A helical minibinder against a Geomicrobium TPR protein

The target is a tetratricopeptide repeat (TPR) protein from an unclassified Geomicrobium, or possibly one domain of it.

Target sequence: MAKEVADAGILQDEENEQLYVVKSRLEQDDQPDLAKPDLYRALELNPGNFQAAKSLLDLLFEEEETEEMYRVIEKLRDAGEEDPLYTYYKGKAKHLEDEVEEALVLYEEVRNEIRNDGEAMEEFGYLLIENGRRKDGFEALRQAVILQEDNAGLAAYVERLIQED

The site is largely helical and rich in acidic side chains, with aromatic and aliphatic ones among them. The starting binder has 83 residues and meets the site mainly with its second helix.

Starting binder: SVRRRLEQFQRQFDAIEVVFTRRMNAAYEEYEEAAAATDDPEELDQLSAKYFYKARRARQRYQHDLASTQRRQAAFLERVARR

This is the structural model for those sequences.
Amino acid sequence: MAKEVADAGILQDEENEQLYVVKSRLEQDDQPDLAKPDLYRALELNPGNFQAAKSLLDLLFEEEETEEMYRVIEKLRDAGEEDPLYTYYKGKAKHLEDEVEEALVLYEEVRNEIRNDGEAMEEFGYLLIENGRRKDGFEALRQAVILQEDNAGLAAYVERLIQED
Amino acid sequence: SVRRRLEQFQRQFDAIEVVFTRRMNAAYEEYEEAAAATDDPEELDQLSAKYFYKARRARQRYQHDLASTQRRQAAFLERVARR
Repeated sequence: MAKEVADAGILQDEENEQLYVVKSRLEQDDQPDLAKPDLYRALELNPGNFQAAKSLLDLLFEEEETEEMYRVIEKLRDAGEEDPLYTYYKGKAKHLEDEVEEALVLYEEVRNEIRNDGEAMEEFGYLLIENGRRKDGFEALRQAVILQEDNAGLAAYVERLIQED
Repeated sequence: SVRRRLEQFQRQFDAIEVVFTRRMNAAYEEYEEAAAATDDPEELDQLSAKYFYKARRARQRYQHDLASTQRRQAAFLERVARR
């Protein structure tokens, strides 16, 4: 129903980037091969659509397509778009590639933007510990435990770190 | 055919499980090998954090792929039922 309305709208106005964003959201879990072309079209029409950029980068991150993540971020920056969101996604991609030092630099740049995101703070905590900054990493993981309801595995890991201190 | 499509979904589920198991085993083996080569507590902390990160990523990818494949299968079965 909602996809059919979006498809009909696109047939009448192929230049409306919001219709491609709506369509991609409906496709995201069951037809991801269709969601990405629609998100790329939305960004081609309006590079400033942060919702479309975030959705595309989330999909690419879940698929661990780091090279494509970098390309998307570079294209957006070349179009004049600058946002801490893109630095954050670049950091996530670097961490996937085990580029710990580079990932940490990027996370530090956006520390304030991610401080209330439990999953980001968990990743930041691992990065800090991986880079030998145990105390800072412990604090980030402690914050992530507070922010993440029902993450027993993380809570147990943090408790073990306390005992070894 | 319906049967061929259902068999394709089953192969996708099987592959998702294989990939998950391989990633979990690889992360653990990497940790075990590196940990056996050091007595340095700081290095052991670094290795465990990397292991936890990799294990978390493997579980997240598994949950994503499983949910996506389940929804595609359900959508397919709904379309068949409408015919």

All structures and effects described here are predictions from a model, untested by experiment. Each design is compared with its parent, the best design up to that point.

1. The first design has alanine in place of the binder's Tyr53, which rests against the target's His95 and Tyr126 and hydrogen-bonds to the backbone of Leu96. Predicted affinity is much lower, and the swap is dropped. The model finds no reliable pose, probably because a methyl group supplies neither the ring's surface nor its hydrogen bond.

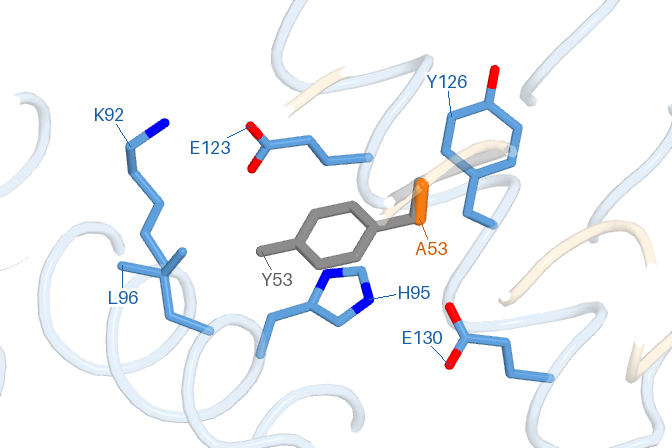
Alanine in place of Tyr53, laid onto the parent's pose near His95, Leu96 and Tyr126, with the old side chain gray, the new one orange and target residues blue. Only one of the repeated predictions is pictured each time, with dashes for its possible hydrogen bonds; the discussion ignores those that don't recur across predictions.

2. Tryptophan goes in place of Phe52, which lies against the target's Tyr126 and Tyr157, and aspartate in place of Ser68, which grazes its Asp29 and Pro32. The pair lowers predicted affinity, so the parent stays. No dependable pose emerges. The larger ring may crowd the tyrosines, or the new carboxylate may repel Asp29; the two effects cannot be separated.

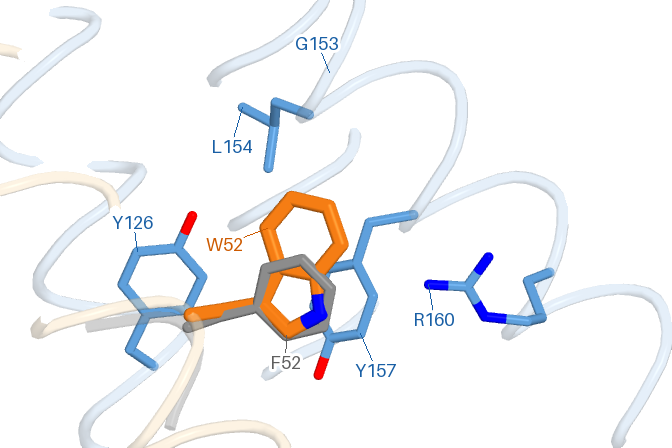
Tryptophan in place of Phe52, with the target's Tyr126, Tyr157 and Arg160.

3. Phenylalanine is tried in place of His64, a second-helix residue that leans on the target's Glu62. Predicted affinity is much higher, and this design becomes the parent. The new ring contacts the target's Leu59, Glu62 and Glu63, while the binder's Ala75 now reaches Asp30. Even an acidic patch offers nonpolar surface, here a leucine and the methylene groups of glutamates, and phenylalanine probably covers it better than histidine does.

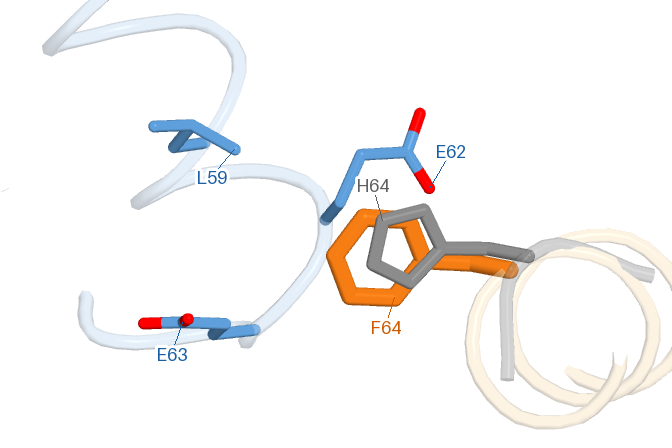
Phenylalanine in place of His64, with the target's Leu59, Glu62 and Glu63.

4. In the first helix, glutamate goes in place of Arg3, which has no lasting contact with the target. The result is higher predicted affinity, and the swap joins Phe64 in the parent. Glu3 also stays clear of the target, and the binder's Arg72 and Ala75 lose contact with Pro32 and Asp30, respectively. The contacts do not explain the gain, though an acidic residue near a helix's amino terminus may stabilize the helix.

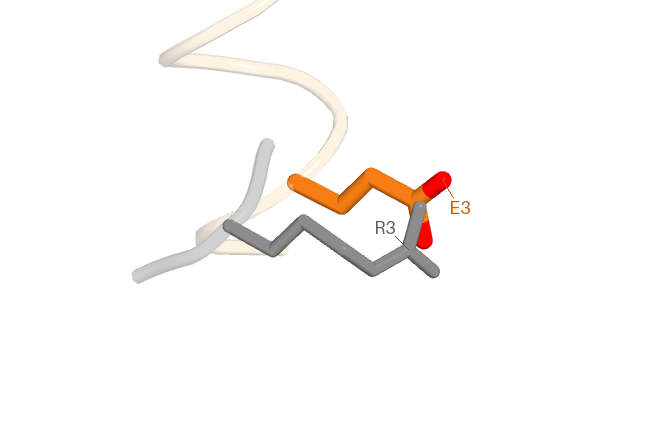
Glutamate in place of Arg3, with no target residue near enough to be drawn.

5. The updated parent receives alanine in place of Tyr53, whose contacts with the target's His95, Leu96 and Tyr126 are as before. Predicted affinity again falls sharply, and tyrosine is retained. The binder has no reliable pose, which suggests that the earlier gains cannot replace this anchor.

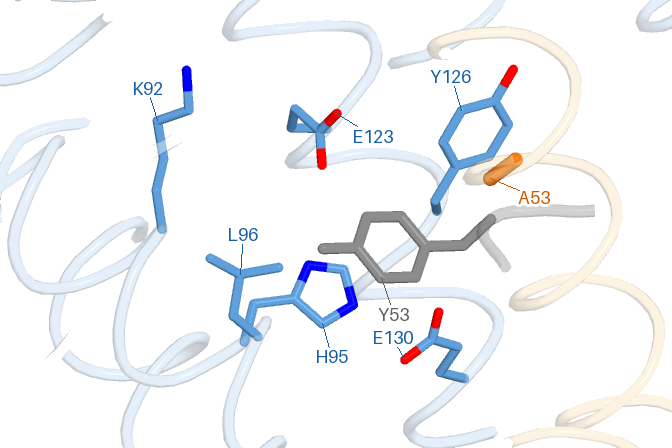
Alanine in place of Tyr53, with the target's His95, Leu96 and Tyr126.

6. This design has phenylalanine in place of Arg57, which lies along the target's Phe61, Glu64 and Leu96 and forms a salt bridge with Glu64. Predicted affinity is far lower, and the swap is discarded. The model cannot place the binder with confidence. Arginine's flexible chain can follow nonpolar neighbors while its tip meets an acid, a double role that a rigid, neutral ring probably cannot fill.

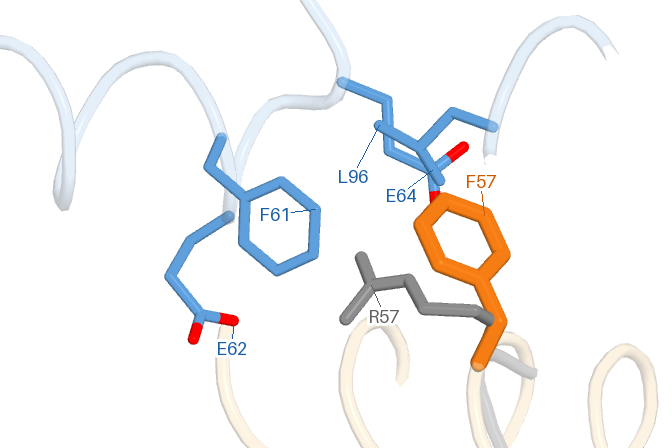
Phenylalanine in place of Arg57, laid onto the parent's pose near the target's Phe61, Glu64 and Leu96.

7. Valine goes in place of Phe52, the ring set against the target's Tyr126 and Tyr157. This gives much lower predicted affinity and is not kept. Valine still touches both tyrosines, but the binder's Ser48 loses its hydrogen bond to Tyr157, and Ala49 parts from Tyr126. A short, branched side chain probably fills the space less well, and it is also less suited to a helix.

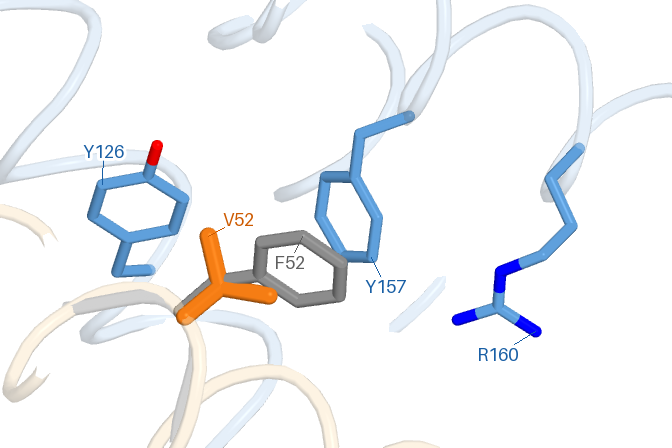
Valine in place of Phe52, with the target's Tyr126, Tyr157 and Arg160.

8. Glutamate goes in place of Ser48, which hydrogen-bonds to the target's Tyr157, and leucine in place of Arg56, which forms salt bridges with its Glu122 and Glu123. Predicted affinity is higher, and both swaps are carried forward. Glu48 rests on Tyr157 and pairs with Arg160, while Leu56 nestles against Glu119, Glu122, Glu123 and Tyr126. Elsewhere the binder's Arg59 pairs with Glu122, Gln60 hydrogen-bonds to Glu119, and Ser68 to Asp29. Its Arg23 and Arg57 lose their salt bridges to Glu64, and Gln46 leaves Gly132. The new charge pair, the added nonpolar packing or both may be responsible.

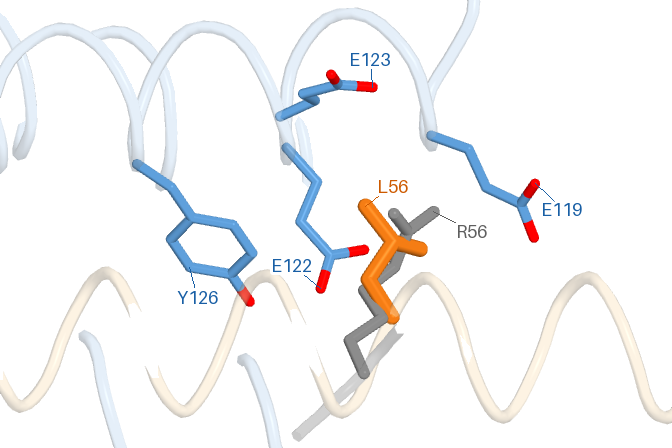
Leucine in place of Arg56, with the target's Glu119, Glu122, Glu123 and Tyr126.

9. Lysine is tried in place of Arg61, which only brushes the target's Glu62. Predicted affinity is essentially unchanged, and the parent stands. Lysine keeps the charge and the same glancing contact, which may be why the swap matters little. The binder's Arg23 and Arg57 regain their salt bridges to Glu64 without evident benefit.

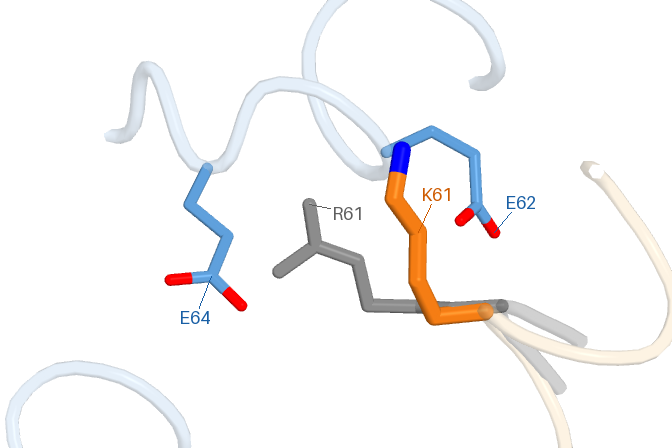
Lysine in place of Arg61, with the target's Glu62 and Glu64.

10. This design combines glutamate in place of Gln12, a first-helix residue with no regular target contact, and alanine in place of Tyr53, which now touches the target's Glu123 as well as His95, Leu96 and Tyr126. Predicted affinity drops steeply, and neither swap is kept. No reliable pose is found. Losing the tyrosine is probably enough to account for this, so little is learned about Glu12.

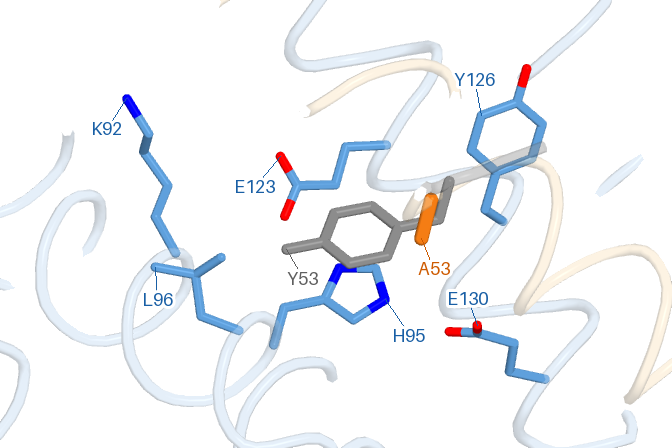
Alanine in place of Tyr53, laid onto the parent's pose near the target's His95, Leu96, Glu123 and Tyr126.

11. The same parent takes alanine in place of Tyr53 alone, at the residue touching the target's His95, Leu96, Glu123 and Tyr126. Once more predicted affinity is much lower, and the swap is rejected. The pose is again uncertain, showing that the previous loss did not require Glu12.

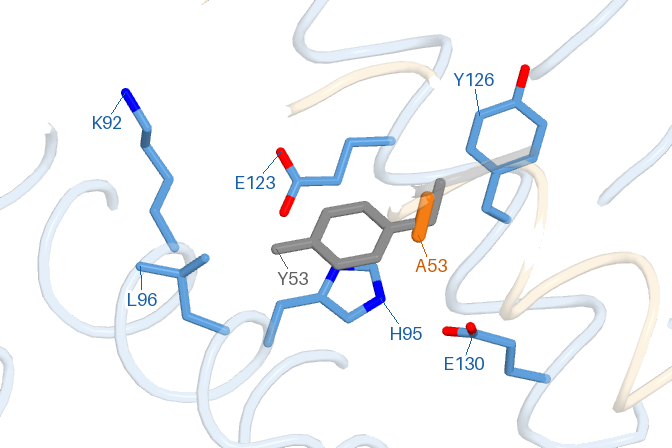
The single swap of alanine in place of Tyr53, laid onto the parent's pose near the target's His95, Leu96 and Tyr126.

12. Phenylalanine in place of Tyr53 keeps the ring that meets the target's His95, Glu123 and Tyr126 but removes the hydroxyl that bonds to the Leu96 backbone. Predicted affinity is much lower, so tyrosine stays. The ring still touches all these residues, and the binder's Arg57 gains a hydrogen bond to the Phe61 backbone and a salt bridge to Glu64. The missing bond to Leu96 is thus the likely cause: the ring seems enough to hold a pose, but it may leave a backbone group covered and without a partner.

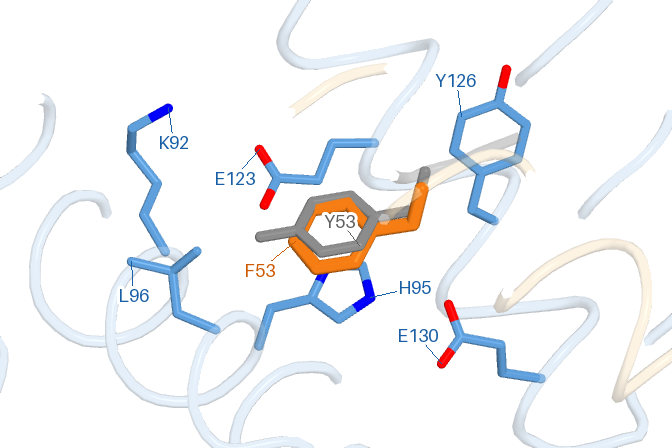
Phenylalanine in place of Tyr53, with the target's His95, Leu96, Glu123 and Tyr126.

13. Asparagine goes in place of Ala49, whose methyl group sits against the target's Tyr126 and Ile129. The swap greatly lowers predicted affinity and is dropped. The model settles on no clear pose, probably because a larger, polar side chain fits poorly where the helix lies close to nonpolar surface.

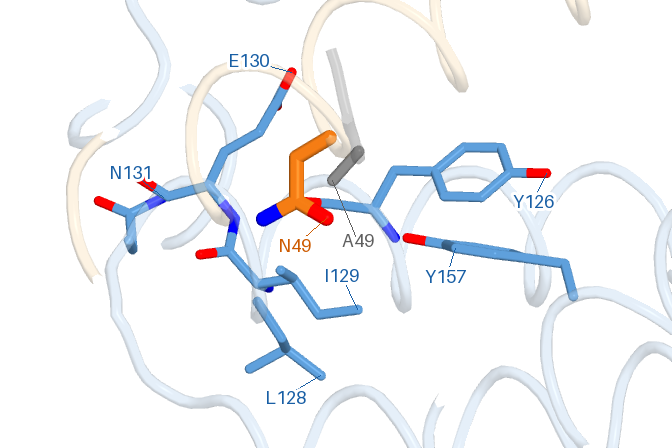
Asparagine in place of Ala49, laid onto the parent's pose near the target's Tyr126, Ile129 and Glu130.

14. Lysine in place of Arg61 is paired with arginine in place of Gln63; the old residues just graze the target's Glu62 and Glu119, respectively. Predicted affinity stays about level, and the parent is retained. Lys61 remains marginal, while Arg63 forms a salt bridge with Glu119. The binder's Arg23 and Arg57 pair with Glu64 again, but Ser68 loses Asp29 and Arg72 loses Asp30. These changes may cancel, or exposed salt bridges may simply be worth little in water.

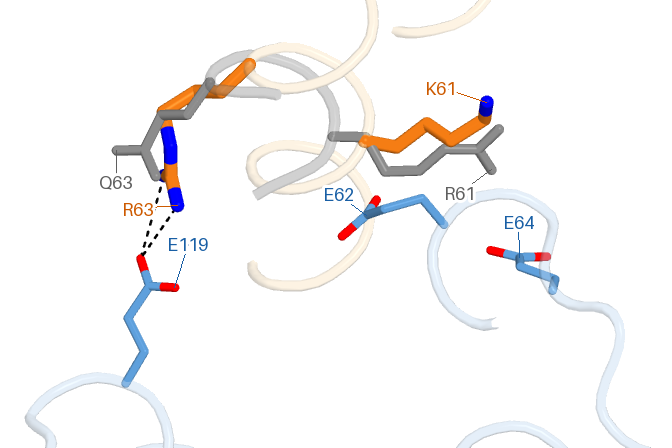
Lysine in place of Arg61 and arginine in place of Gln63, with the target's Glu62, Glu64 and Glu119.

15. Arginine in place of the binder's Glu29 reverses a first-helix charge that has no persistent target contact. There is little change in predicted affinity, and the swap is not adopted. Arg29 finds no partner either, and the binder's Ala49 loses touch with Tyr126. Positive charge away from the interface seems to bring no advantage here, despite the acidic target.

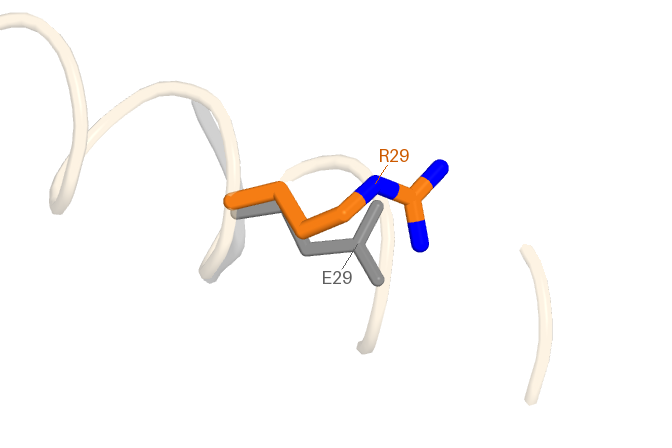
Arginine in place of Glu29, with no target residue near enough to be drawn.

16. Histidine goes in place of Phe52, which touches the target's Tyr126 and Tyr157, and alanine in place of Tyr53, which touches its His95, Leu96, Glu123 and Tyr126. Predicted affinity is far lower, and both swaps are discarded. The binder shifts, neither new residue keeps a regular contact, and Ala49 leaves Tyr126. Since Ala53 is so costly alone, the effect of His52 remains unknown.

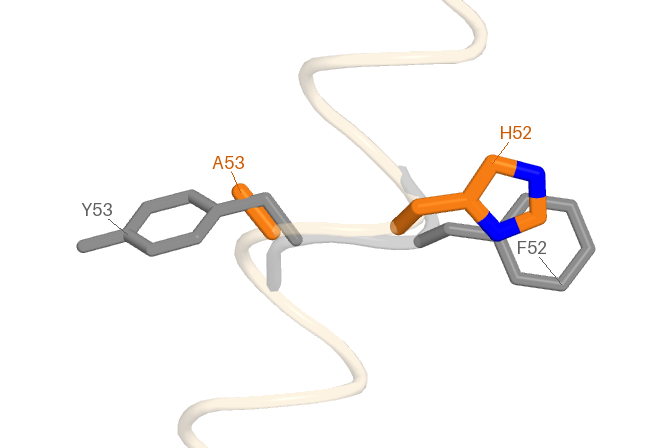
Histidine in place of Phe52 and alanine in place of Tyr53, with the old binder laid onto the new pose and no target residue near enough to be drawn.

The best design overall is design 8, which carries Glu3, Glu48, Leu56 and Phe64. Its interface is modelled with confidence, and its predicted affinity is much higher than the starting binder's.

Final binder: SVERRLEQFQRQFDAIEVVFTRRMNAAYEEYEEAAAATDDPEELDQLEAKYFYKALRARQRYQFDLASTQRRQAAFLERVARR

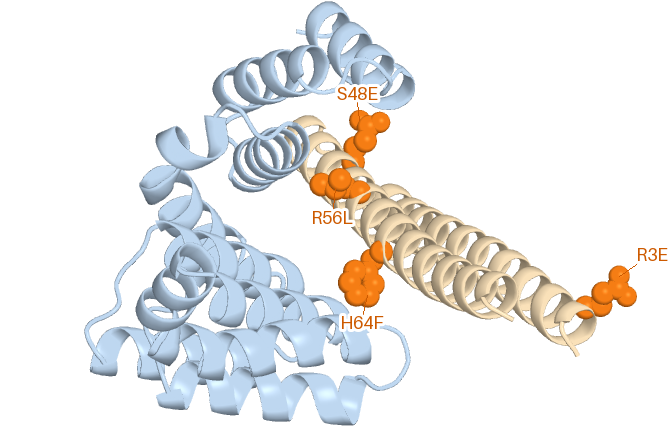
The final complex, with the target pale blue, the binder pale orange and the side chains that differ from the start shown as orange spheres.

The predictions favor a helix that presents Ala49, Phe52 and Tyr53 around the target's Tyr126. Binder position 49 appears to need a small nonpolar side chain, 52 a phenyl ring against the target's tyrosines, and 53 a tyrosine whose hydroxyl reaches the Leu96 backbone. Further along, they favor arginine at 57, beside the target's Phe61 and Leu96, and phenylalanine at 64, against its Glu62. Glu48 and Leu56 are favored as a pair, and Glu3 for reasons the contacts leave unclear.

Around this core, the binder's Asp45, Lys50, Arg59 and Arg71 meet opposite charges on the target, though their individual worth is untested. Extra positive charge at 29 or 63 brings no predicted gain in the designs tried. The swaps to avoid are those that shrink the ring at 52, remove the ring or hydroxyl at 53, put a larger polar group at 49, or exchange the arginine at 57 for a neutral ring.